Binder substitutions against an acetyltransferase from Levilactobacillus spicheri

The target is an acetyltransferase from Levilactobacillus spicheri; the sequence shown may be one domain of it.

Target sequence: MSLTEAPGRLTIVENDQLLASLHYLTLADDTWVLEQIFVRPSQSTDLAVQLLKRFTSLANAAAVPVKLLDPYAKTYFATYPVLDHLADHQLPVRGPGAVRPVD

Starting binder sequence: DDDFEEYFKEYMKNQFERLKELAEEVGIDPEEFLELVEKFFSEFESTDDSDFEREYEKHVEFFRKILKAILKKLEE

In silico complex, binder last:
């Protein structure tokens, strides 16, 4: 199992299968928008946590503001306020996350 | 394994429902949103291919194109 970084994309792959991914984009003012998180339903939500920890490290190192579009990420960062620059105005999006809770 | 196709269909539906909600909040009316979806829909319909990774990459690209169009409205 290996976590791979690419522009706007973090992926976890095992045996050539995509197990989980996090996608984000950069706005013209250098704000990052966390677009969506996907985890295969057979996989643990711990994969989403691994992606979110890596995303946090990248965003904090870049010292960029972050907007959250993904509902799982919104809950995660409300619980664990580890982003240095969570943007003041967030995107007004609701709904179920792509990640199934283990509980 | 049979659950995976249903899960992925629900996942895609939920992603586009979130885009629809965002579009409404930034002032894109429902007909304008439908035009955005239809504009990019042909790029989503590929040859008959059951490879999930390929299907997922097309979903991500389609989602991102619509999202960028929505966010451009926010800059106006």
């Amino acid at each position: 199992m290996s976590l791979t970084e690419a522009p706007g994309r973090l992926t976890i792959v095992e045996n050539d299968q995509l197990l989980a991914s996090l996608h984000y984009l950069t706005l013209a003012d250098d704000t990052w928008v966390l677009e969506q998180i996907f985890v295969r339903p057979s996989q643990s939500t711990d994969l989403a946590v691994q992606l979110l920890k890596r995303f946090t490290s990248l965003a904090n190192a870049a010292a960029v503001p972050v907007k959250l579009l993904d509902p799982y990420a919104k809950t995660y960062f409300a619980t664990y306020p580890v982003l240095d620059h969570l943007a003041d105005h967030q995107l007004p999006v609701r709904g179920p996350g792509a990640v199934r809770p283990v509980d | 394994d049979d659950d995976f196709e249903e899960y992925f269909k629900e996942y895609m539906k939920n992603q586009f429902e979130r885009l629809k909600e965002l579009a409404e909040e930034v002032g894109i009316d429902p007909e304008e949103f439908l035009e955005l979806v239809e504009k990019f829909f042909s790029e989503f319909e590929s040859t008959d291919d059951s490879d999930f990774e390929r299907e997922y990459e097309k979903h991500v690209e389609f989602f991102r194109k619509i999202l960028k169009a929505i966010l451009k409205k926010l800059e106006e």

Every structure and every binding outcome described here is a computed inference, not a laboratory observation.

Trial 1. The starting design is the first best design so far. Two tyrosines on its helix 1 change together: Y7I and Y11H. What happens to predicted binding?

Result: Predicted binding is strongly reduced, and the starting design is kept. Before the change, the binder's Y7 packs on the target's F38 and P41 and hydrogen-bonds to the backbone of V39 and A98. Y11 packs on F38 and A98 and hydrogen-bonds to Q36. The altered binder has no reliable modelled position, so its new contacts cannot be read. A likely factor is that isoleucine has no polar group with which to replace the hydrogen bonds of Y7, but the pair does not show which substitution matters more.

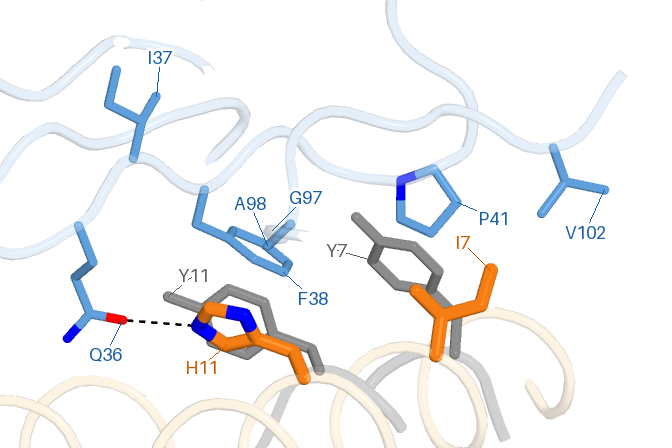
Y7I and Y11H in close-up, with the old side chains gray, the new ones orange, and the target's Q36, I37, F38, P41, G97, A98 and V102 blue. Each close-up shows one of several predicted models, with close polar atoms joined by dashes; a bond that most other predictions lack is treated as absent in the text.

Trial 2. On the same starting design, F8Y on helix 1 is combined with F63L on helix 3. Does the binder tolerate both?

Result: It is predicted to bind far less well, so neither substitution is carried forward. The binder's F8 has only a marginal contact with the target's F38, while F63 packs on E35 and L69. The new complex is not modelled with confidence, which leaves the fate of these contacts open. Leucine is smaller than phenylalanine and lacks its aromatic ring, so weaker packing at position 63 is a plausible contributor, though not an isolated one.

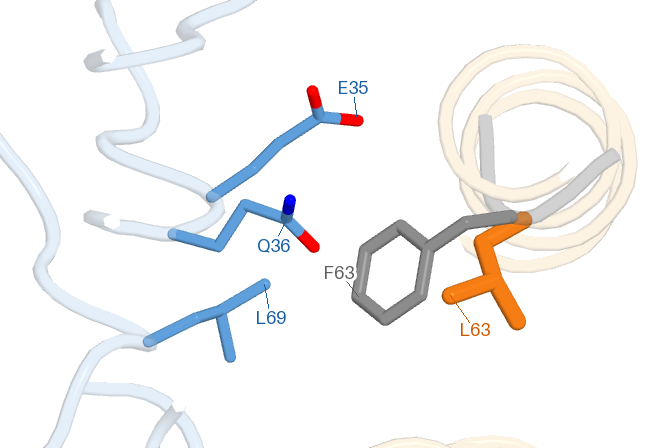
F63L in close-up, with the target's E35, Q36 and L69.

Trial 3. One substitution is made on helix 3 of the starting design: E53R. How does reversing this charge affect the prediction?

Result: Predicted affinity falls, and the starting design remains the best so far. The binder's E53 forms a salt bridge with the target's R40, hydrogen-bonds to the backbone of L18 and packs on L18. R53 loses all of these and makes only slight contact with V13. The probable reason is charge: arginine cannot form a salt bridge with another arginine and should be repelled by it. Elsewhere, the binder's H59 loses its hydrogen bond to Q36.

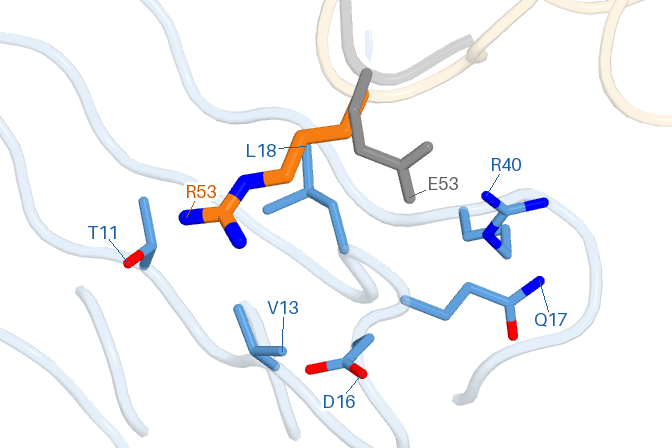
E53R in close-up, with the target's T11, V13, D16, Q17, L18 and R40.

Trial 4. Still on the starting design, Y56F removes a hydroxyl group from helix 3. Is that a loss or a gain?

Result: The substitution is expected to enhance affinity, and the Y56F design becomes the best design so far. The binder's Y56 packs on the target's L18, S21, H23 and F38 and hydrogen-bonds to S21. F56 keeps all of that packing but gives up the hydrogen bond. The contacts alone do not explain the improvement; one possible inference is that burying a less polar ring costs less than the lost bond was worth.

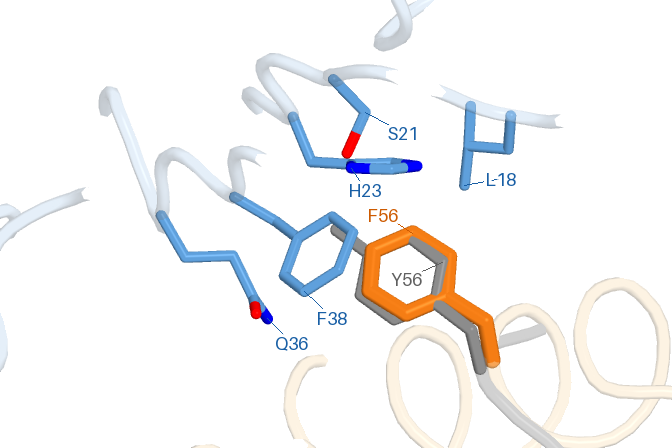
Y56F in close-up, with the target's L18, S21, H23, Q36 and F38.

Trial 5. The best design so far now carries F56. It receives L22A on helix 1 and L71F on helix 3, one side chain shrinking as the other grows. What is the net effect?

Result: The pair greatly underperforms in silico and is dropped. The binder's L22 packs on the target's L91, P92 and V93, whereas A22 keeps only a weak contact with L91. L71 touches L91 alone, while F71 reaches L27, V33, K67 and L91. The extra aromatic contacts evidently do not rescue the design. Lost nonpolar bulk at position 22 is a reasonable suspect, but the two effects are not separated.

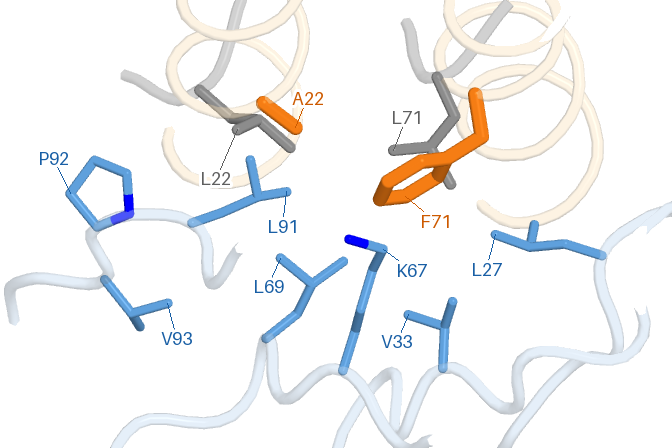
L22A and L71F in close-up, with the target's L27, V33, K67, L69, L91, P92 and V93.

Trial 6. E25A on helix 1 and F52L on helix 3 are added to the best design so far. Can the binder accept two smaller side chains?

Result: Together they are predicted to diminish binding by a large margin, so the best design so far is unchanged. The binder's A25 still packs on the target's P92, just as E25 does. F52, by contrast, packs on L18, F38 and R40, and L52 holds no lasting contact with the target. The loss of the aromatic ring at position 52 fits the result better than the change at 25, although this trial cannot prove it.

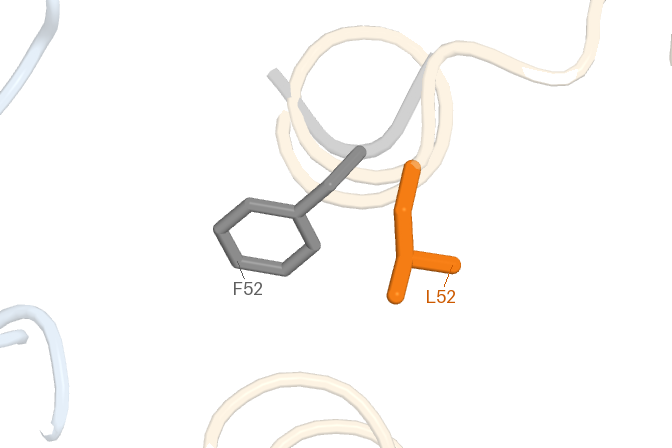
F52L in close-up, with the old binder laid onto the new pose and no target residue close enough to be drawn.

Trial 7. Y7I returns, this time alone, on the best design so far. What does this position contribute by itself?

Result: Predicted affinity falls sharply, and Y7 is retained. In the current design, the binder's Y7 hydrogen-bonds to the backbone of the target's V39 and packs on P41. I7 packs on both F38 and P41 but makes no hydrogen bond. Since nonpolar contact persists, the missing polar group is the likeliest reason. The neighbouring F4 also loses its packing on F38 and P41, even as the binder's D2 gains a salt bridge with R40.

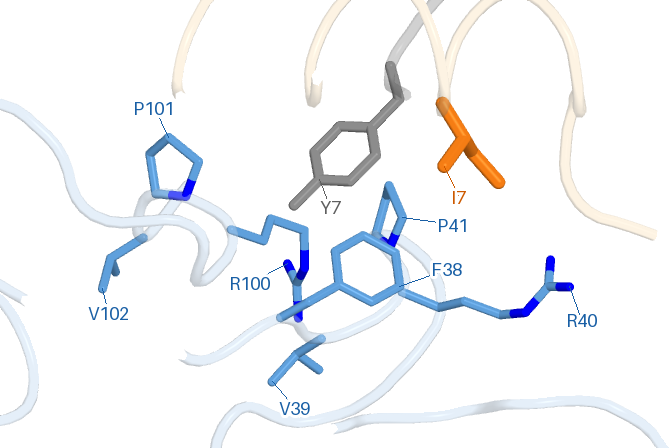
Y7I in close-up, with the target's F38, V39, R40, P41, R100, P101 and V102.

Trial 8. Two helix 3 residues of the best design so far become larger or differently shaped aromatics: F52W and R64Y. Is binding expected to hold?

Result: No; predicted binding is reduced by a wide margin, and both substitutions are rejected. The binder's F52 packs on the target's L18, F38 and R40. R64 forms a salt bridge with E35, packs on L25 and E35, and hydrogen-bonds to the backbone of G8 and Y24. The new complex has no dependable pose to compare. Tyrosine has no positive charge with which to keep the salt bridge to E35, which may contribute, but the effect of tryptophan is not separated from it.

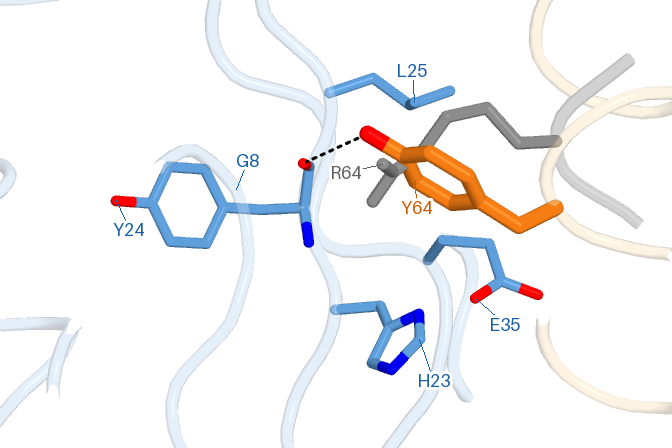
R64Y in close-up, with the target's G8, H23, Y24, L25 and E35.

Trial 9. Further along helix 3, L67Y and L74Y are introduced together into the best design so far. Do two added tyrosines help?

Result: The pair is predicted to bind much more poorly, and both leucines stay. The binder's L67 packs on the target's L25, E35 and L69, while L74 makes only glancing contact with L91. The modelled position of the new binder is too uncertain to show replacement contacts. Tyrosine is bulkier and more polar than leucine, so a poor fit at position 67 is plausible, but the substitutions are not tested apart.

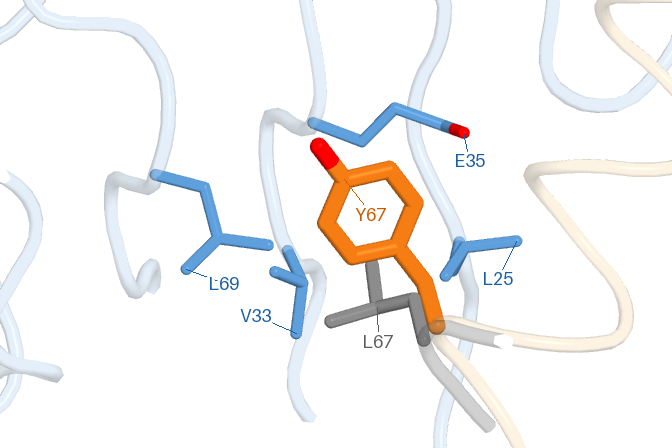
L67Y in close-up, with the target's L25, V33, E35 and L69.

Trial 10. On helix 1 of the best design so far, Y7I is paired with R18N. What does the combination do?

Result: It is expected to reduce affinity severely, so the best design so far stands. The binder's Y7 hydrogen-bonds to the backbone of the target's V39 and packs on P41; R18 hydrogen-bonds to the backbone of L69 and packs on P71. No trustworthy pose emerges for the new pair. Y7I alone already causes a large predicted loss, so this trial says little about asparagine at position 18.

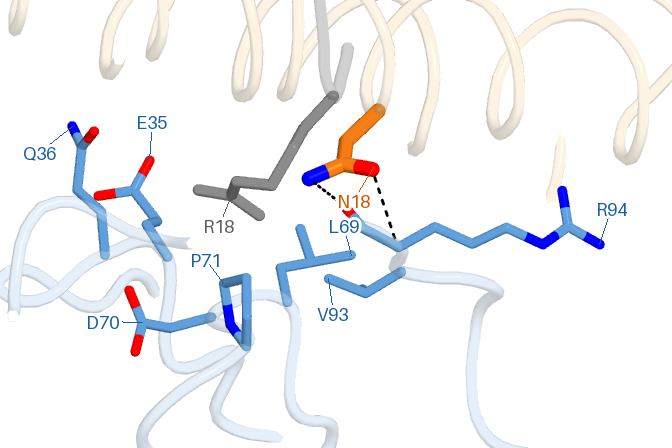
R18N in close-up, with the target's E35, Q36, L69, D70, P71, V93 and R94.

Trial 11. Y7I is next combined with E53L, which replaces a charged residue on helix 3 with a nonpolar one. How does this version of the best design so far compare?

Result: It underperforms in silico, and neither substitution is adopted. The binder's I7 packs on the target's F38 and P41 without the hydrogen bond made by Y7. L53 still packs on L18 but loses the hydrogen bond to the L18 backbone and the salt bridge with R40. Lost polar and charged contacts at both positions fit the decline. The shares of the two are unknown, and the contacts do not explain why the loss is smaller than for Y7I alone.

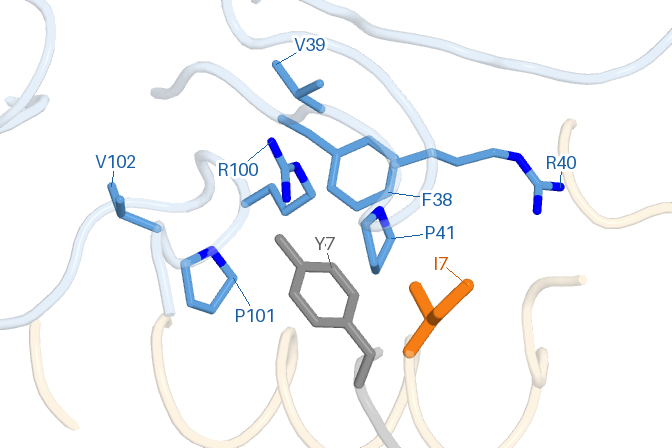
Y7I in close-up, with the target's F38, V39, R40, P41, R100, P101 and V102.

Trial 12. On helix 1 of the best design so far, F4Y adds a hydroxyl group and Y11F removes one. Does the exchange balance out?

Result: It does not; predicted binding is markedly reduced, and the design is set aside. The binder's Y4 gains a hydrogen bond to the target's R40 and still packs on R40 and P41, but loses F38. F11 loses the hydrogen bond to Q36 and the packing on F38, packing on Q36 and A98 instead. Phenylalanine has no hydroxyl to restore the lost bond at position 11, a likely but unisolated part of the decline.

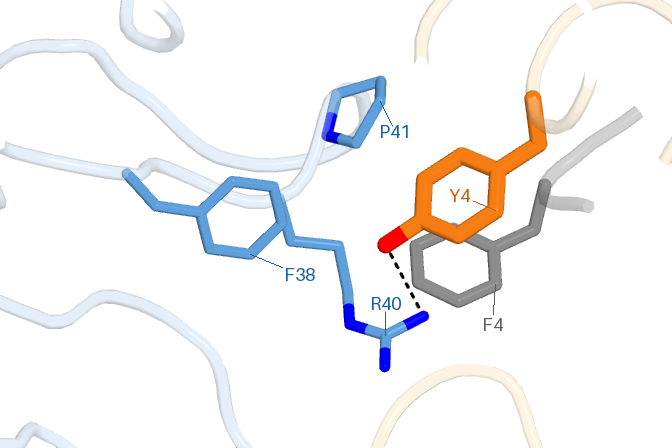
F4Y in close-up, with the target's F38, R40 and P41.

Trial 13. N14R and E25A are made together on helix 1 of the best design so far. Does swapping these polar and charged features matter?

Result: The pair is predicted to boost binding, and both substitutions enter the new best design so far. Neither N14 nor R14 has a stable contact with the target in this comparison, and position 25 packs on the target's P92 before and after. Alanine therefore keeps the contact with a nonpolar residue without carrying a charge, but the contacts do not explain the gain or assign it to either substitution.

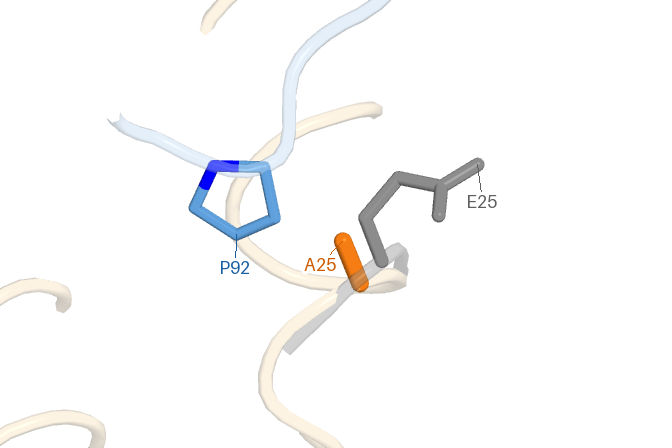
E25A in close-up, with the target's P92.

Trial 14. The best design so far now includes F56, R14 and A25. R18Q, alone on helix 1, replaces a positive charge with a neutral polar group. Is the charge needed?

Result: Predicted binding is essentially unchanged, so R18 stays for now. The binder's R18 hydrogen-bonds to the backbone of the target's E35 and L69 and packs on P71. Q18 hydrogen-bonds to the backbone of L69 and R94 and keeps P71. Similar polar contacts without the charge suggest that the charge itself contributes little here.

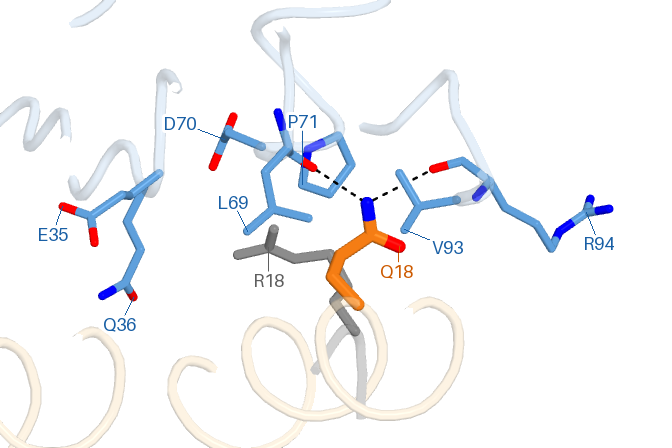
R18Q in close-up, with the target's E35, Q36, L69, D70, P71, V93 and R94.

Trial 15. D1S, in the loop at the binder's start, joins R18I on helix 1 of the best design so far. What follows when position 18 becomes nonpolar?

Result: Predicted affinity rises, and both substitutions are carried into the new best design so far. Position 1 has no steady target contact in either version. The binder's I18 gives up the hydrogen bonds of R18 but packs on the target's L69 and P71. Nonpolar contact with these nonpolar residues may account for some of the gain, though D1S is not ruled out as a contributor. Nearby, the binder's E21 gains a hydrogen bond to the backbone of G95.

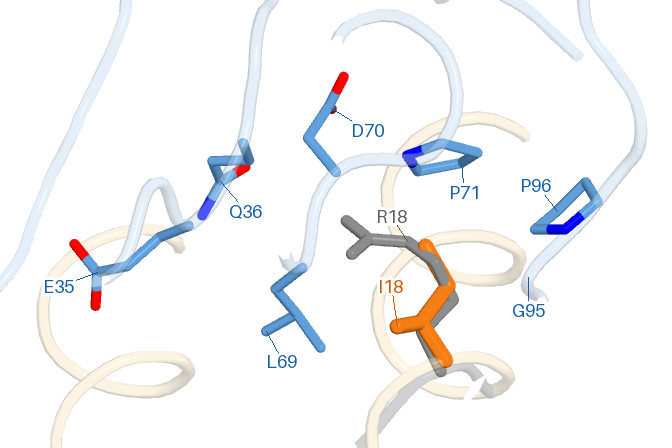
R18I in close-up, with the target's E35, Q36, L69, D70, P71, G95 and P96.

Trial 16. The best design so far, now with S1 and I18 as well, receives Y11H on helix 1 and E53R on helix 3. Do these substitutions fare better in this setting?

Result: Predicted binding is reduced, and the previous design is kept. The binder's H11 preserves the hydrogen bond to the target's Q36 and the packing on F38, but loses the hydrogen bond to the backbone of I37. R53 packs on L18 without the salt bridge to R40 or the hydrogen bond to the L18 backbone. Placing one positive charge near another again offers a likely reason, though Y11H may also contribute.

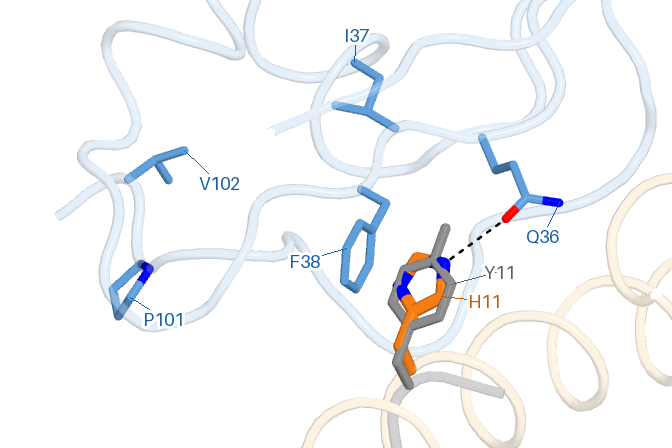
Y11H in close-up, with the target's Q36, I37, F38, P101 and V102.

The overall best is the design kept from trial 15, which combines D1S, N14R, R18I, E25A and Y56F. It is predicted to bind far better than the starting design. In its final modelled complex, the binder's R14 also packs on the target's D103 and hydrogen-bonds to its backbone, a contact not seen when N14R is introduced.

Final binder sequence: SDDFEEYFKEYMKRQFEILKELAEAVGIDPEEFLELVEKFFSEFESTDDSDFEREFEKHVEFFRKILKAILKKLEE

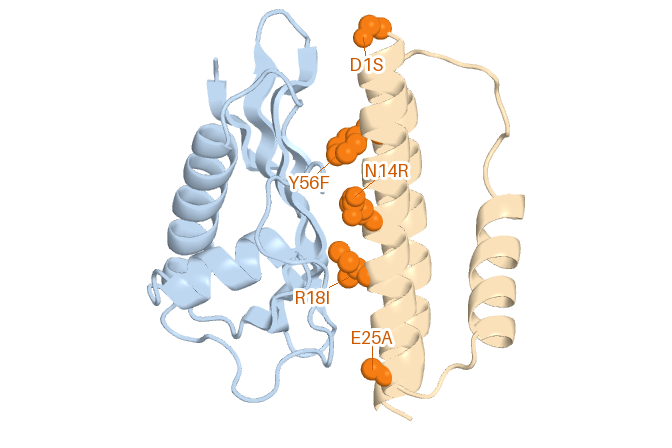
The whole final complex, with the target pale blue, the binder pale orange, and side chains that differ from the start shown as orange spheres.

What does this target want from a binder? The predictions favor a tyrosine at position 7, which combines packing with a hydrogen bond to the backbone of the target's V39; isoleucine loses every time, including alone. They favor a negative charge at position 53 to meet R40. Arginine there loses alone and in a pair, and leucine loses in a pair.

At position 56, phenylalanine is favored over tyrosine beside L18, S21, H23 and F38. Position 18 tolerates glutamine, and isoleucine suits L69 and P71 in a winning pair. Alanine at position 25 retains contact with P92, and it appears in both a losing and a winning pair, so it is acceptable in the right company.

Other lessons are more tentative because the substitutions came in pairs. The predictions support keeping aromatic F4 and F52 near F38 and R40, Y11 near Q36 and F38, L22 against P92 and V93, F63 and L67 around E35 and L69, and positively charged R64 opposite E35. The main things to avoid are a positive charge facing R40, the loss of the polar group at position 7, and the assumption that more contacts or more hydrogen bonds always mean stronger predicted binding.